# A nanobody against the helical face of a DUF3240 protein

A surface that mixes hydrocarbon with charge poses a double problem. A binder gains by covering the nonpolar groups, but must compensate the polar groups beside them for the water they lose. The target here, a DUF3240 domain-containing protein from Methylococcaceae, presents such a surface, and the binder is a nanobody (VHH).

Target sequence: MSDFVLLTLLAPPQLEDPLVDWLLSTPAIQGFSSQAASSHSSRTEGMSLNEQVAGRTRRIRFEAQLSADGLRDTLNVLRTDFRGSGIHYWVTPVLDVGGL

Starting nanobody: EVQLLESGGGLVQPGGSLRLSCAASGFTFGSYIMSWVRQAPGKGPEWVSGINRSGGNSYYADSVKGRFTISRDNSKNTLYLQMNSLRAEDTAVYYCAKGMFGPDVDWADYRGQGTLVTVSS

All structures and effects described here come from computation and interface scoring, and none from experiment. Residues are numbered sequentially along each chain, without an antibody numbering scheme.

The target's helices carry Leu15, Pro18, Asp21, Trp22 and Ser25 in one stretch and Val77, Thr80, Asp81 and Phe82 in another, while Thr26, Arg83 and Gly84 lie in adjoining loops. Of the nanobody's binding loops, CDR2 initially meets the first stretch, CDR1 mainly the second, and CDR3 both. Each mutant is made from, and compared with, the working design, meaning the best so far. Replacements are always in the nanobody.

## 1. Met100Leu

Met100 in CDR3 makes a backbone-to-backbone hydrogen bond with target Asp81. With leucine in its place, predicted affinity is higher, and the mutant becomes the working design.

Leu100 keeps the bond and adds packing against target Pro18, although neighbouring Phe101 loses its contact with target Phe82. The branched, less flexible side chain probably fits the nonpolar proline ring at a smaller cost in freedom of motion.

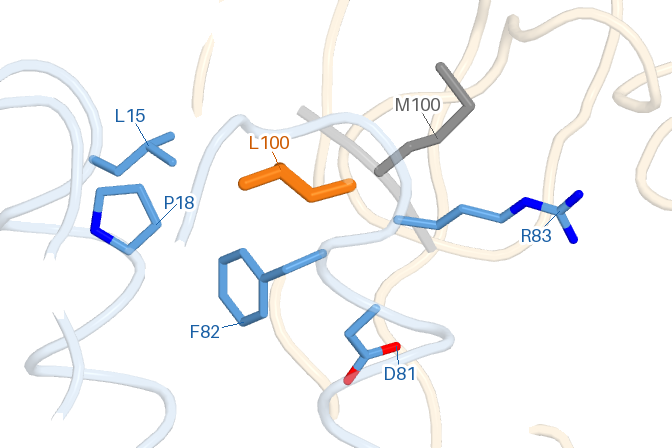
Met100Leu near target Pro18, Asp81 and Phe82, with the old side chain gray, the new one orange and target residues blue. Only one of the repeated predictions is pictured each time, with dashes for its possible hydrogen bonds; the text follows the consensus of the predictions, so the two can differ.

## 2. Tyr32Lys/Asp106Gln

Tyr32 in CDR1 lies against target Val77, Thr80 and Asp81, while Asp106 in CDR3 only grazes target Arg83. The mutant is far inferior by the score and is set aside.

It cannot be placed reliably on the target. Exchanging a broad ring for a flexible, charged chain may remove useful packing, but the replacements are not tested separately.

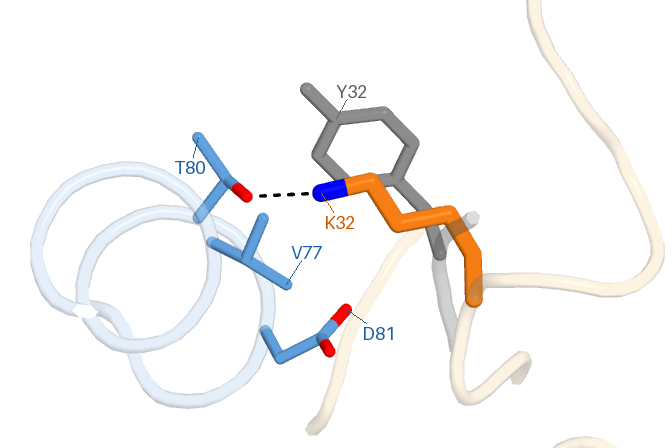
Tyr32Lys beside target Val77, Thr80 and Asp81.

## 3. Arg53Tyr/Phe101Glu

Arg53 in CDR2 rests on target Trp22 and Ser25, hydrogen-bonds to their backbone, and also bonds to Ser25 and Thr26. Phe101 now only brushes target Arg83. This mutant is expected to be a much weaker binder and is dropped.

No dependable binding geometry emerges. Tyrosine cannot reproduce arginine's spread of hydrogen-bond donors, and glutamate brings negative charge toward a site bearing aspartates; either could contribute.

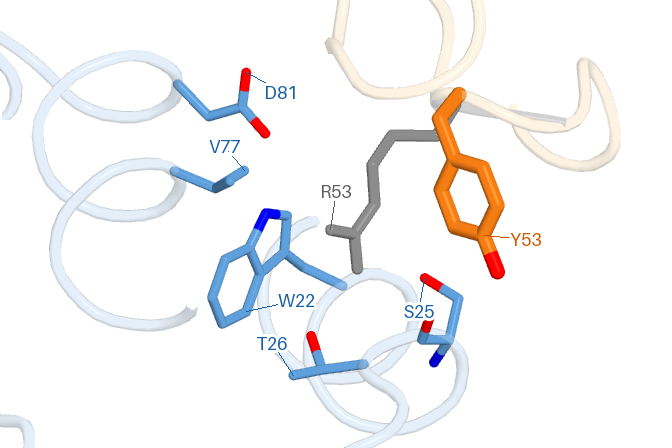
Arg53Tyr overlaid on the working design's pose, with target Trp22, Ser25 and Thr26.

## 4. Asn52Ser/Leu100Glu

Asn52 in CDR2 touches and hydrogen-bonds to target Asp21, and Leu100 meets target Pro18 and the Asp81 backbone. The modelled interaction gets much weaker, so the working design stands.

The mutant's position on the target is uncertain. A carboxylate would plausibly be costly to desolvate beside Pro18, though the serine may share responsibility.

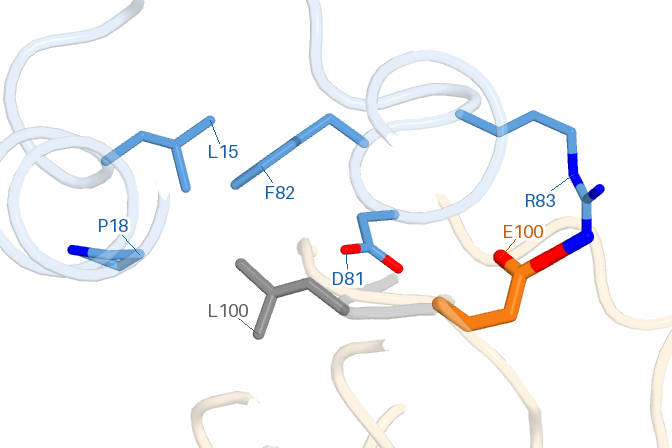
Leu100Glu with target Leu15, Pro18, Asp81 and Phe82.

## 5. Ile33Asn

Ile33 in CDR1 packs against target Trp22, Asp81 and Phe82, and its backbone hydrogen-bonds to Asp81. Predicted affinity is lower with asparagine, and isoleucine stays.

Asn33 preserves the Asp81 contacts but loses the aromatic ones, while the nanobody's Phe101 regains target Phe82. Because the old and new side chains are similar in size, the likely cause is polarity: an amide is a poorer partner for these rings than hydrocarbon.

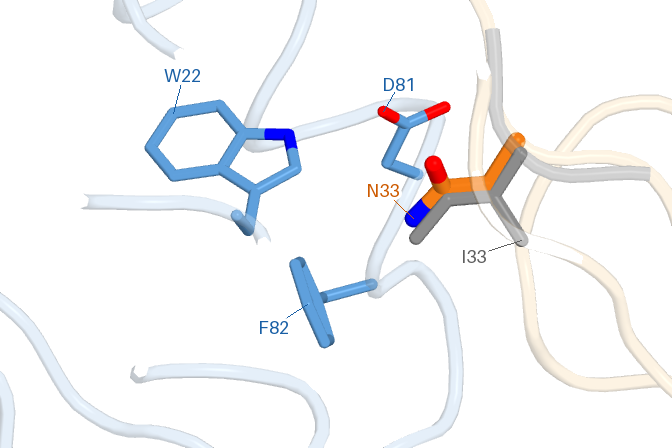
Ile33Asn next to target Trp22, Asp81 and Phe82.

## 6. Arg53Ala

Alanine cuts back to a methyl group the side chain that engages target Trp22, Ser25 and Thr26. By the score the mutant is far inferior, and it is discarded.

The modelling yields no trustworthy arrangement of the complex. This time the loss belongs to position 53 alone. Arginine probably anchors the end of the helix, where backbone carbonyls are free to accept hydrogen bonds from its guanidinium group.

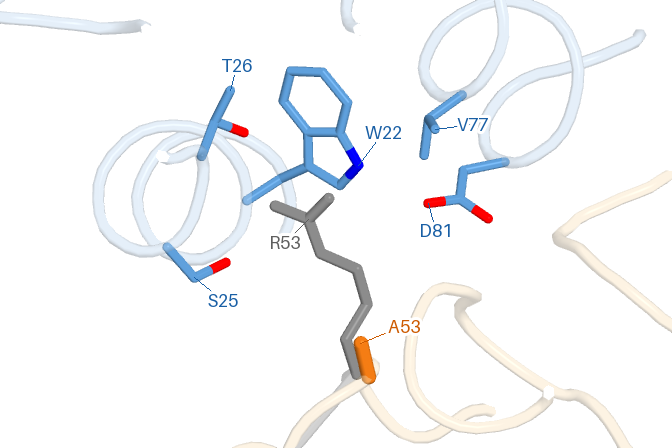
Arg53Ala overlaid on the working design's pose, near target Trp22, Ser25 and Thr26.

## 7. Asn57Gln/Tyr110Phe

Asn57 in CDR2 contacts target Asp21, and Tyr110 in CDR3 contacts target Arg83, each through both packing and hydrogen bonding. Predicted affinity is essentially unchanged, and neither replacement is kept.

The hydrogen bonds disappear, but Gln57 still touches Asp21, and Phe110 lies against Arg83 and target Thr80. These bonds may be worth little more than the bonds to water they replace, or the added packing may offset their loss.

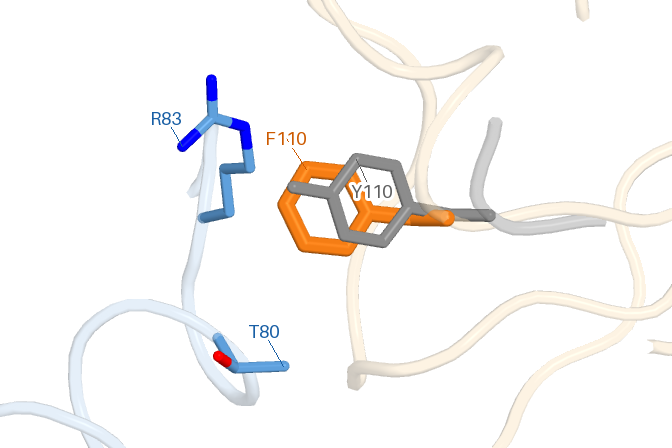
Tyr110Phe beside target Thr80 and Arg83.

## 8. Tyr59Arg/Tyr110Leu

Tyr59 in CDR2 covers target Pro18, and Tyr110 both packs and bonds with target Arg83. The mutant is expected to be a weaker binder and is not carried forward.

Arg59 and Leu110 touch the same partners. The hydrogen bond from position 110 is gone, and the nanobody's Asp109 gains a salt bridge to Arg83. Flat rings may serve better at one or both positions, and the new ion pair apparently does not compensate.

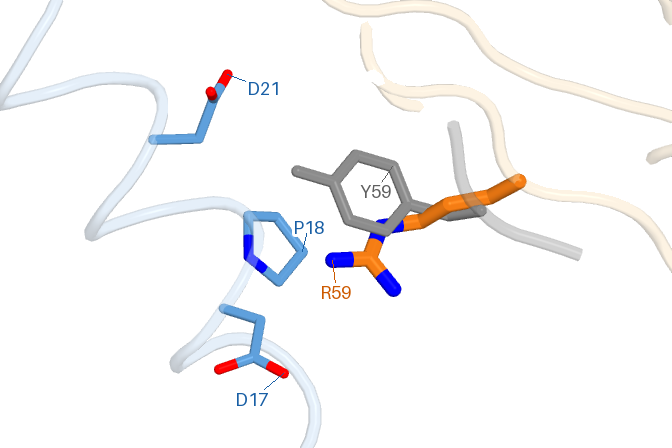
Tyr59Arg with target Asp17, Pro18 and Asp21.

## 9. Asn52Gly

Glycine removes the side chain with which Asn52 touches and bonds to target Asp21. The modelled interaction stays about as strong, and the working design keeps asparagine.

Gly52 makes no lasting contact with the target, so the amide seems to bring little net benefit. This points toward glutamate as the main problem in mutant 4, although serine itself is never tested alone.

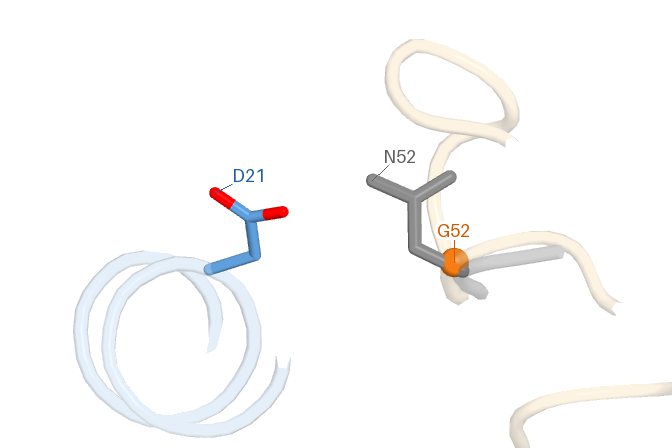
Asn52Gly opposite target Asp21.

## 10. Arg53Lys/Phe101Leu

Arg53 engages target Trp22, Ser25 and Thr26, whereas Phe101 has only a glancing contact with target Arg83. The pair is inferior by the score and is left behind.

Lys53 still packs against Trp22 and bonds to Thr26, but loses Ser25 and the bonds to the target backbone. Leu101 skims target Asp81 and Arg83, and the nanobody's Gly102 gains a backbone bond with Arg83. Positive charge alone probably cannot replace guanidinium geometry, though the leucine's share is unknown.

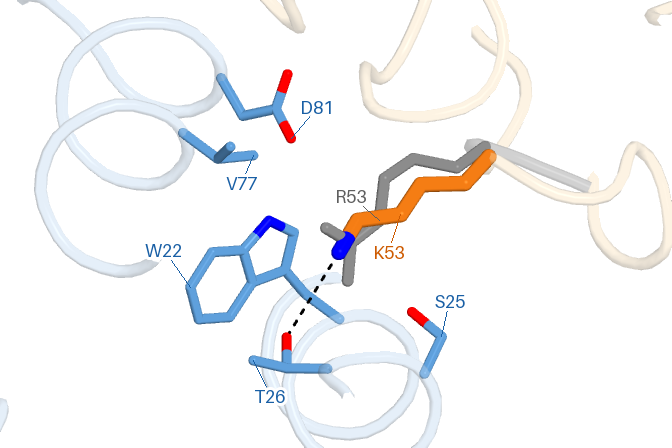
Arg53Lys near target Trp22, Ser25 and Thr26.

## 11. Leu100Arg

Leu100 sits against target Pro18 while its backbone bonds to target Asp81. With arginine, predicted affinity is much lower, and leucine is retained.

Arg100 keeps the backbone bond but packs against target Leu15 instead of Pro18. Although the site contains acidic residues, no salt bridge appears. The likely penalty comes from placing a long, charged side chain on a nonpolar patch.

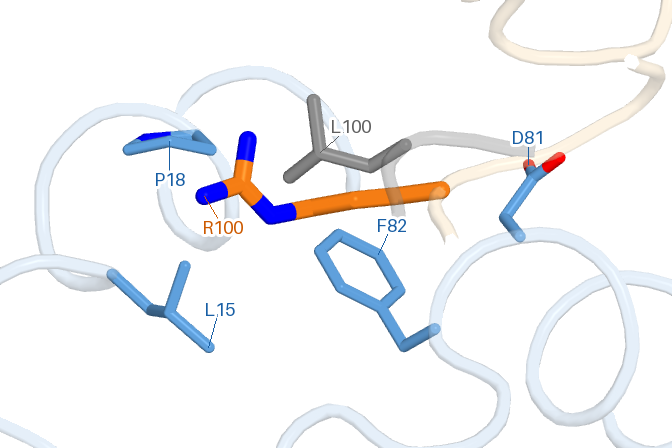
Leu100Arg among target Leu15, Pro18, Asp81 and Phe82.

## 12. Ser31Asp/Leu100Ile

Ser31 in CDR1 lightly touches target Val77 and Asp81, and Leu100 meets target Pro18 and Asp81. The modelled interaction gets far weaker, and the mutant is rejected.

Its contacts cannot be assigned with confidence. Asp31 might repel Asp81, and isoleucine, which branches closer to the backbone, might not fit where leucine does. The result does not distinguish these possibilities.

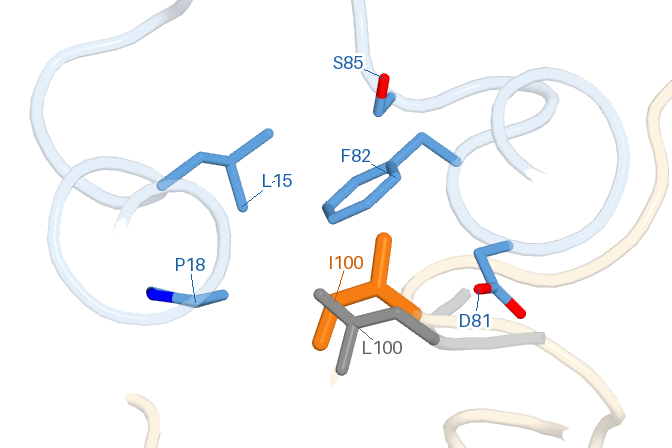
Leu100Ile with target Leu15, Pro18, Asp81 and Phe82.

## 13. Ser31His/Tyr32Ser

Ser31 lies at the fringe of target Val77 and Asp81, while Tyr32 packs against both and against target Thr80. A much weaker binder is expected, so both original residues remain.

The complex has no reliable predicted arrangement. As in mutant 2, a large loss accompanies removal of the Tyr32 ring. This suggests that the ring matters, although each case includes a second replacement.

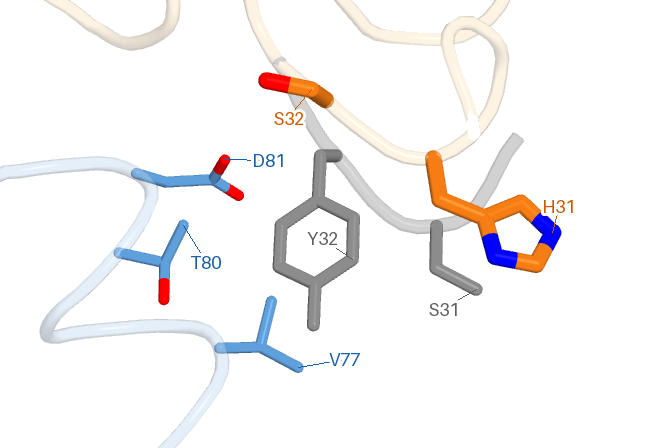
Ser31His and Tyr32Ser beside target Val77, Thr80 and Asp81.

## 14. Leu100His/Phe101Ile

Leu100 contacts target Pro18 and Asp81, and Phe101 just reaches target Arg83. Predicted affinity is lower, and the working design is unchanged.

His100 holds the Asp81 backbone bond but trades Pro18 for target Leu15 and Phe82. Ile101 remains marginal, and the nanobody's Gly102 gains a backbone bond to Arg83. The result fits a preference for leucine against Pro18, without isolating it.

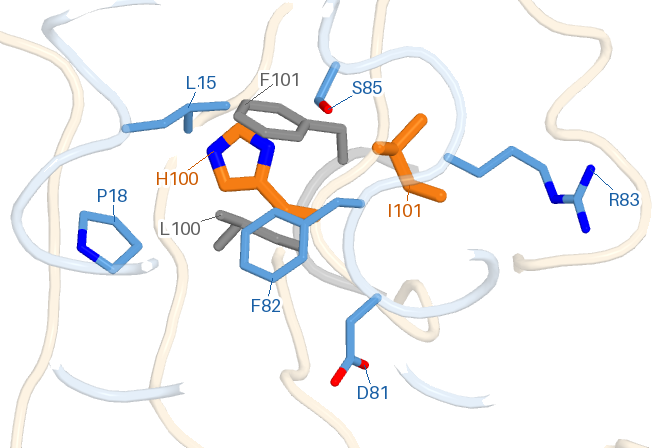
Leu100His and Phe101Ile near target Leu15, Pro18, Phe82 and Arg83.

## 15. Asp106Asn

Asparagine removes the charge of Asp106, which makes only slight contact with target Arg83. The mutant is about level by the score and is not adopted.

Asn106 has no persistent partner on the target. Opposite charges in the same neighbourhood need not form a useful pair, and these are probably too loosely associated to matter.

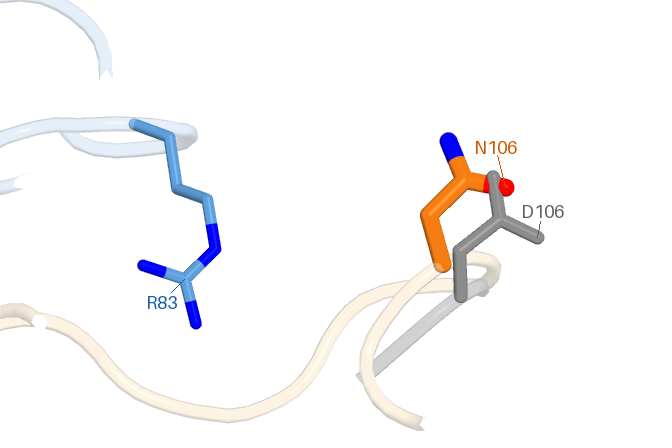
Asp106Asn with target Arg83.

## 16. Ser31Leu/Ser58Ala

Ser31 grazes target Val77 and Asp81, and Ser58 in CDR2 has no regular contact with the target. The modelled interaction gets stronger, and both replacements join Leu100 in the working design.

Leu31 remains at the margin and Ala58 stays out of the interface, while the nanobody's Lys98 gains a backbone hydrogen bond to target Arg83. The replaced residues' own contacts do not explain the gain. A small shift of the loops is possible, but neither replacement can be credited alone.

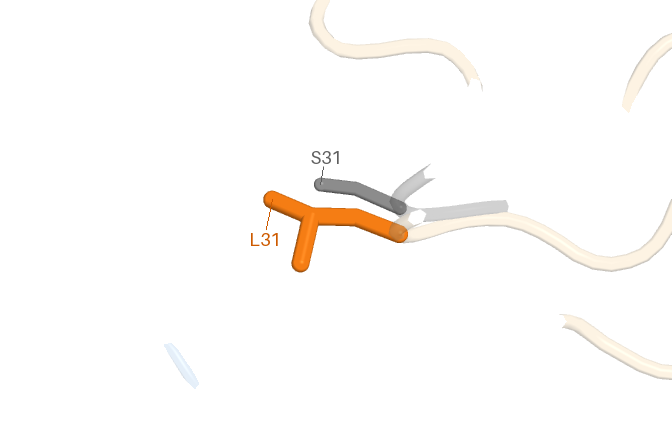
Ser31Leu, with no target residue close enough to be drawn.

## 17. Asn52His/Phe101Leu

Asn52 packs and bonds with target Asp21, while Phe101 now has no sustained target contact. Predicted affinity is higher, and this mutant becomes the working design.

His52 packs against Asp21, hydrogen-bonds to its backbone and also bonds to target Ser25. Leu101 only brushes target Asp81 and Arg83. Elsewhere in the nanobody, Tyr32 gains packing with Asp81, Asn57 gains packing with Asp21, and Tyr59 bonds to Asp21; Ile33 loses target Trp22, and Lys98 loses its Arg83 bond. The imidazole plausibly helps by bridging a turn of the helix, but its effect is not separated from that of Leu101.

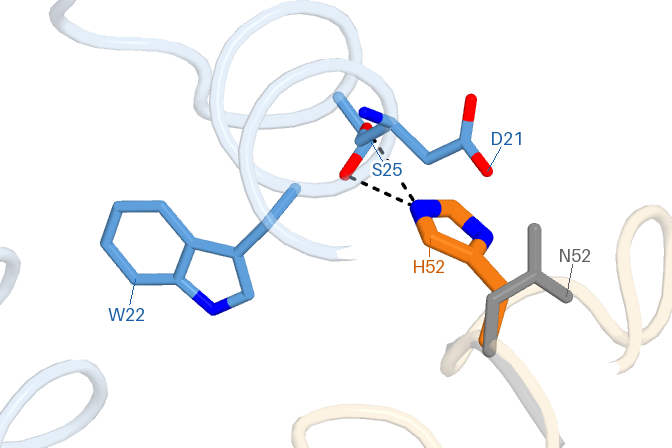
Asn52His beside target Asp21, Trp22 and Ser25.

## 18. Arg53Thr

Arg53 retains its network with target Trp22, Ser25 and Thr26. The threonine mutant is expected to be a far weaker binder, and arginine stays.

Thr53 scarcely reaches Ser25. Packing is also lost between the nanobody's Tyr32 and target Asp81, and between its Asp104 and target Gly84. A short polar side chain apparently cannot span the gap, and the more distant losses suggest that arginine helps seat the whole nanobody.

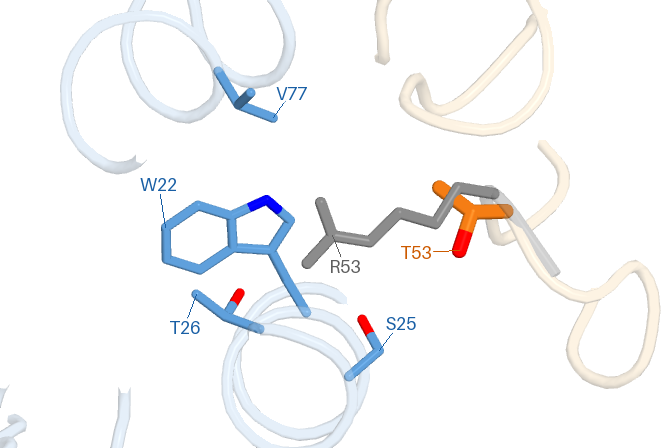
Arg53Thr with target Trp22, Ser25 and Thr26.

## 19. Asn57Ser

Asn57 now rests against target Asp21 without a hydrogen bond. Serine leaves predicted affinity about the same and is not taken up.

Ser57 exchanges the packing for a hydrogen bond to Asp21. Together with mutant 7, this suggests that the position accepts several neutral polar side chains.

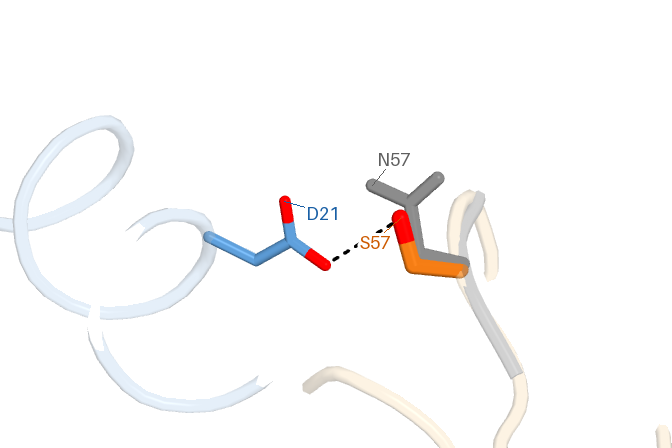
Asn57Ser next to target Asp21.

## The resulting design and what the site favors

The best design overall is mutant 17, which carries Ser31Leu/Asn52His/Ser58Ala/Met100Leu/Phe101Leu. Its predicted affinity is far higher than that of the starting nanobody, and its interface is modelled with confidence.

Final nanobody: EVQLLESGGGLVQPGGSLRLSCAASGFTFGLYIMSWVRQAPGKGPEWVSGIHRSGGNAYYADSVKGRFTISRDNSKNTLYLQMNSLRAEDTAVYYCAKGLLGPDVDWADYRGQGTLVTVSS

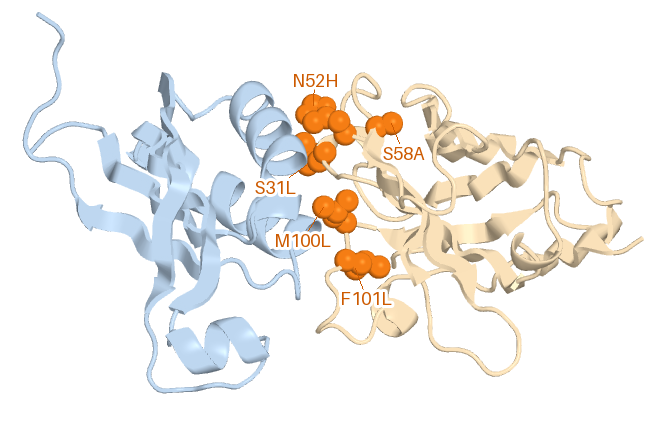
The whole final complex, with the target pale blue, the nanobody pale orange and side chains that differ from the start as orange spheres.

The predictions most clearly favor arginine at nanobody position 53, with the reach and donors to engage target Trp22, Ser25 and Thr26, and leucine at 100, which finally packs against target Pro18 and Phe82. They also prefer nonpolar isoleucine to asparagine at 33, beside Phe82. On the less direct evidence of paired replacements, they favor tyrosine at 32 over target Val77 and Thr80, histidine at 52 between target Asp21 and Ser25, and an aromatic ring at one or both of 59 and 110.

Backbone hydrogen bonds complete the modelled interface, running from the nanobody's Ile33 and Leu100 to target Asp81, from Gly102 to target Arg83, and from Asp104 to target Gly84. Nanobody positions 57 and 106 tolerate the modest polar changes tried, and Leu31, Ala58 and Leu101 accompany gains without substantial contacts of their own.

The predictions argue against shortening Arg53, putting charge at 100 or polarity at 33, and probably against removing the ring at 32. They favor well-fitted hydrocarbon over the target's nonpolar patch, bordered by polar side chains long enough to reach the backbone of its helix.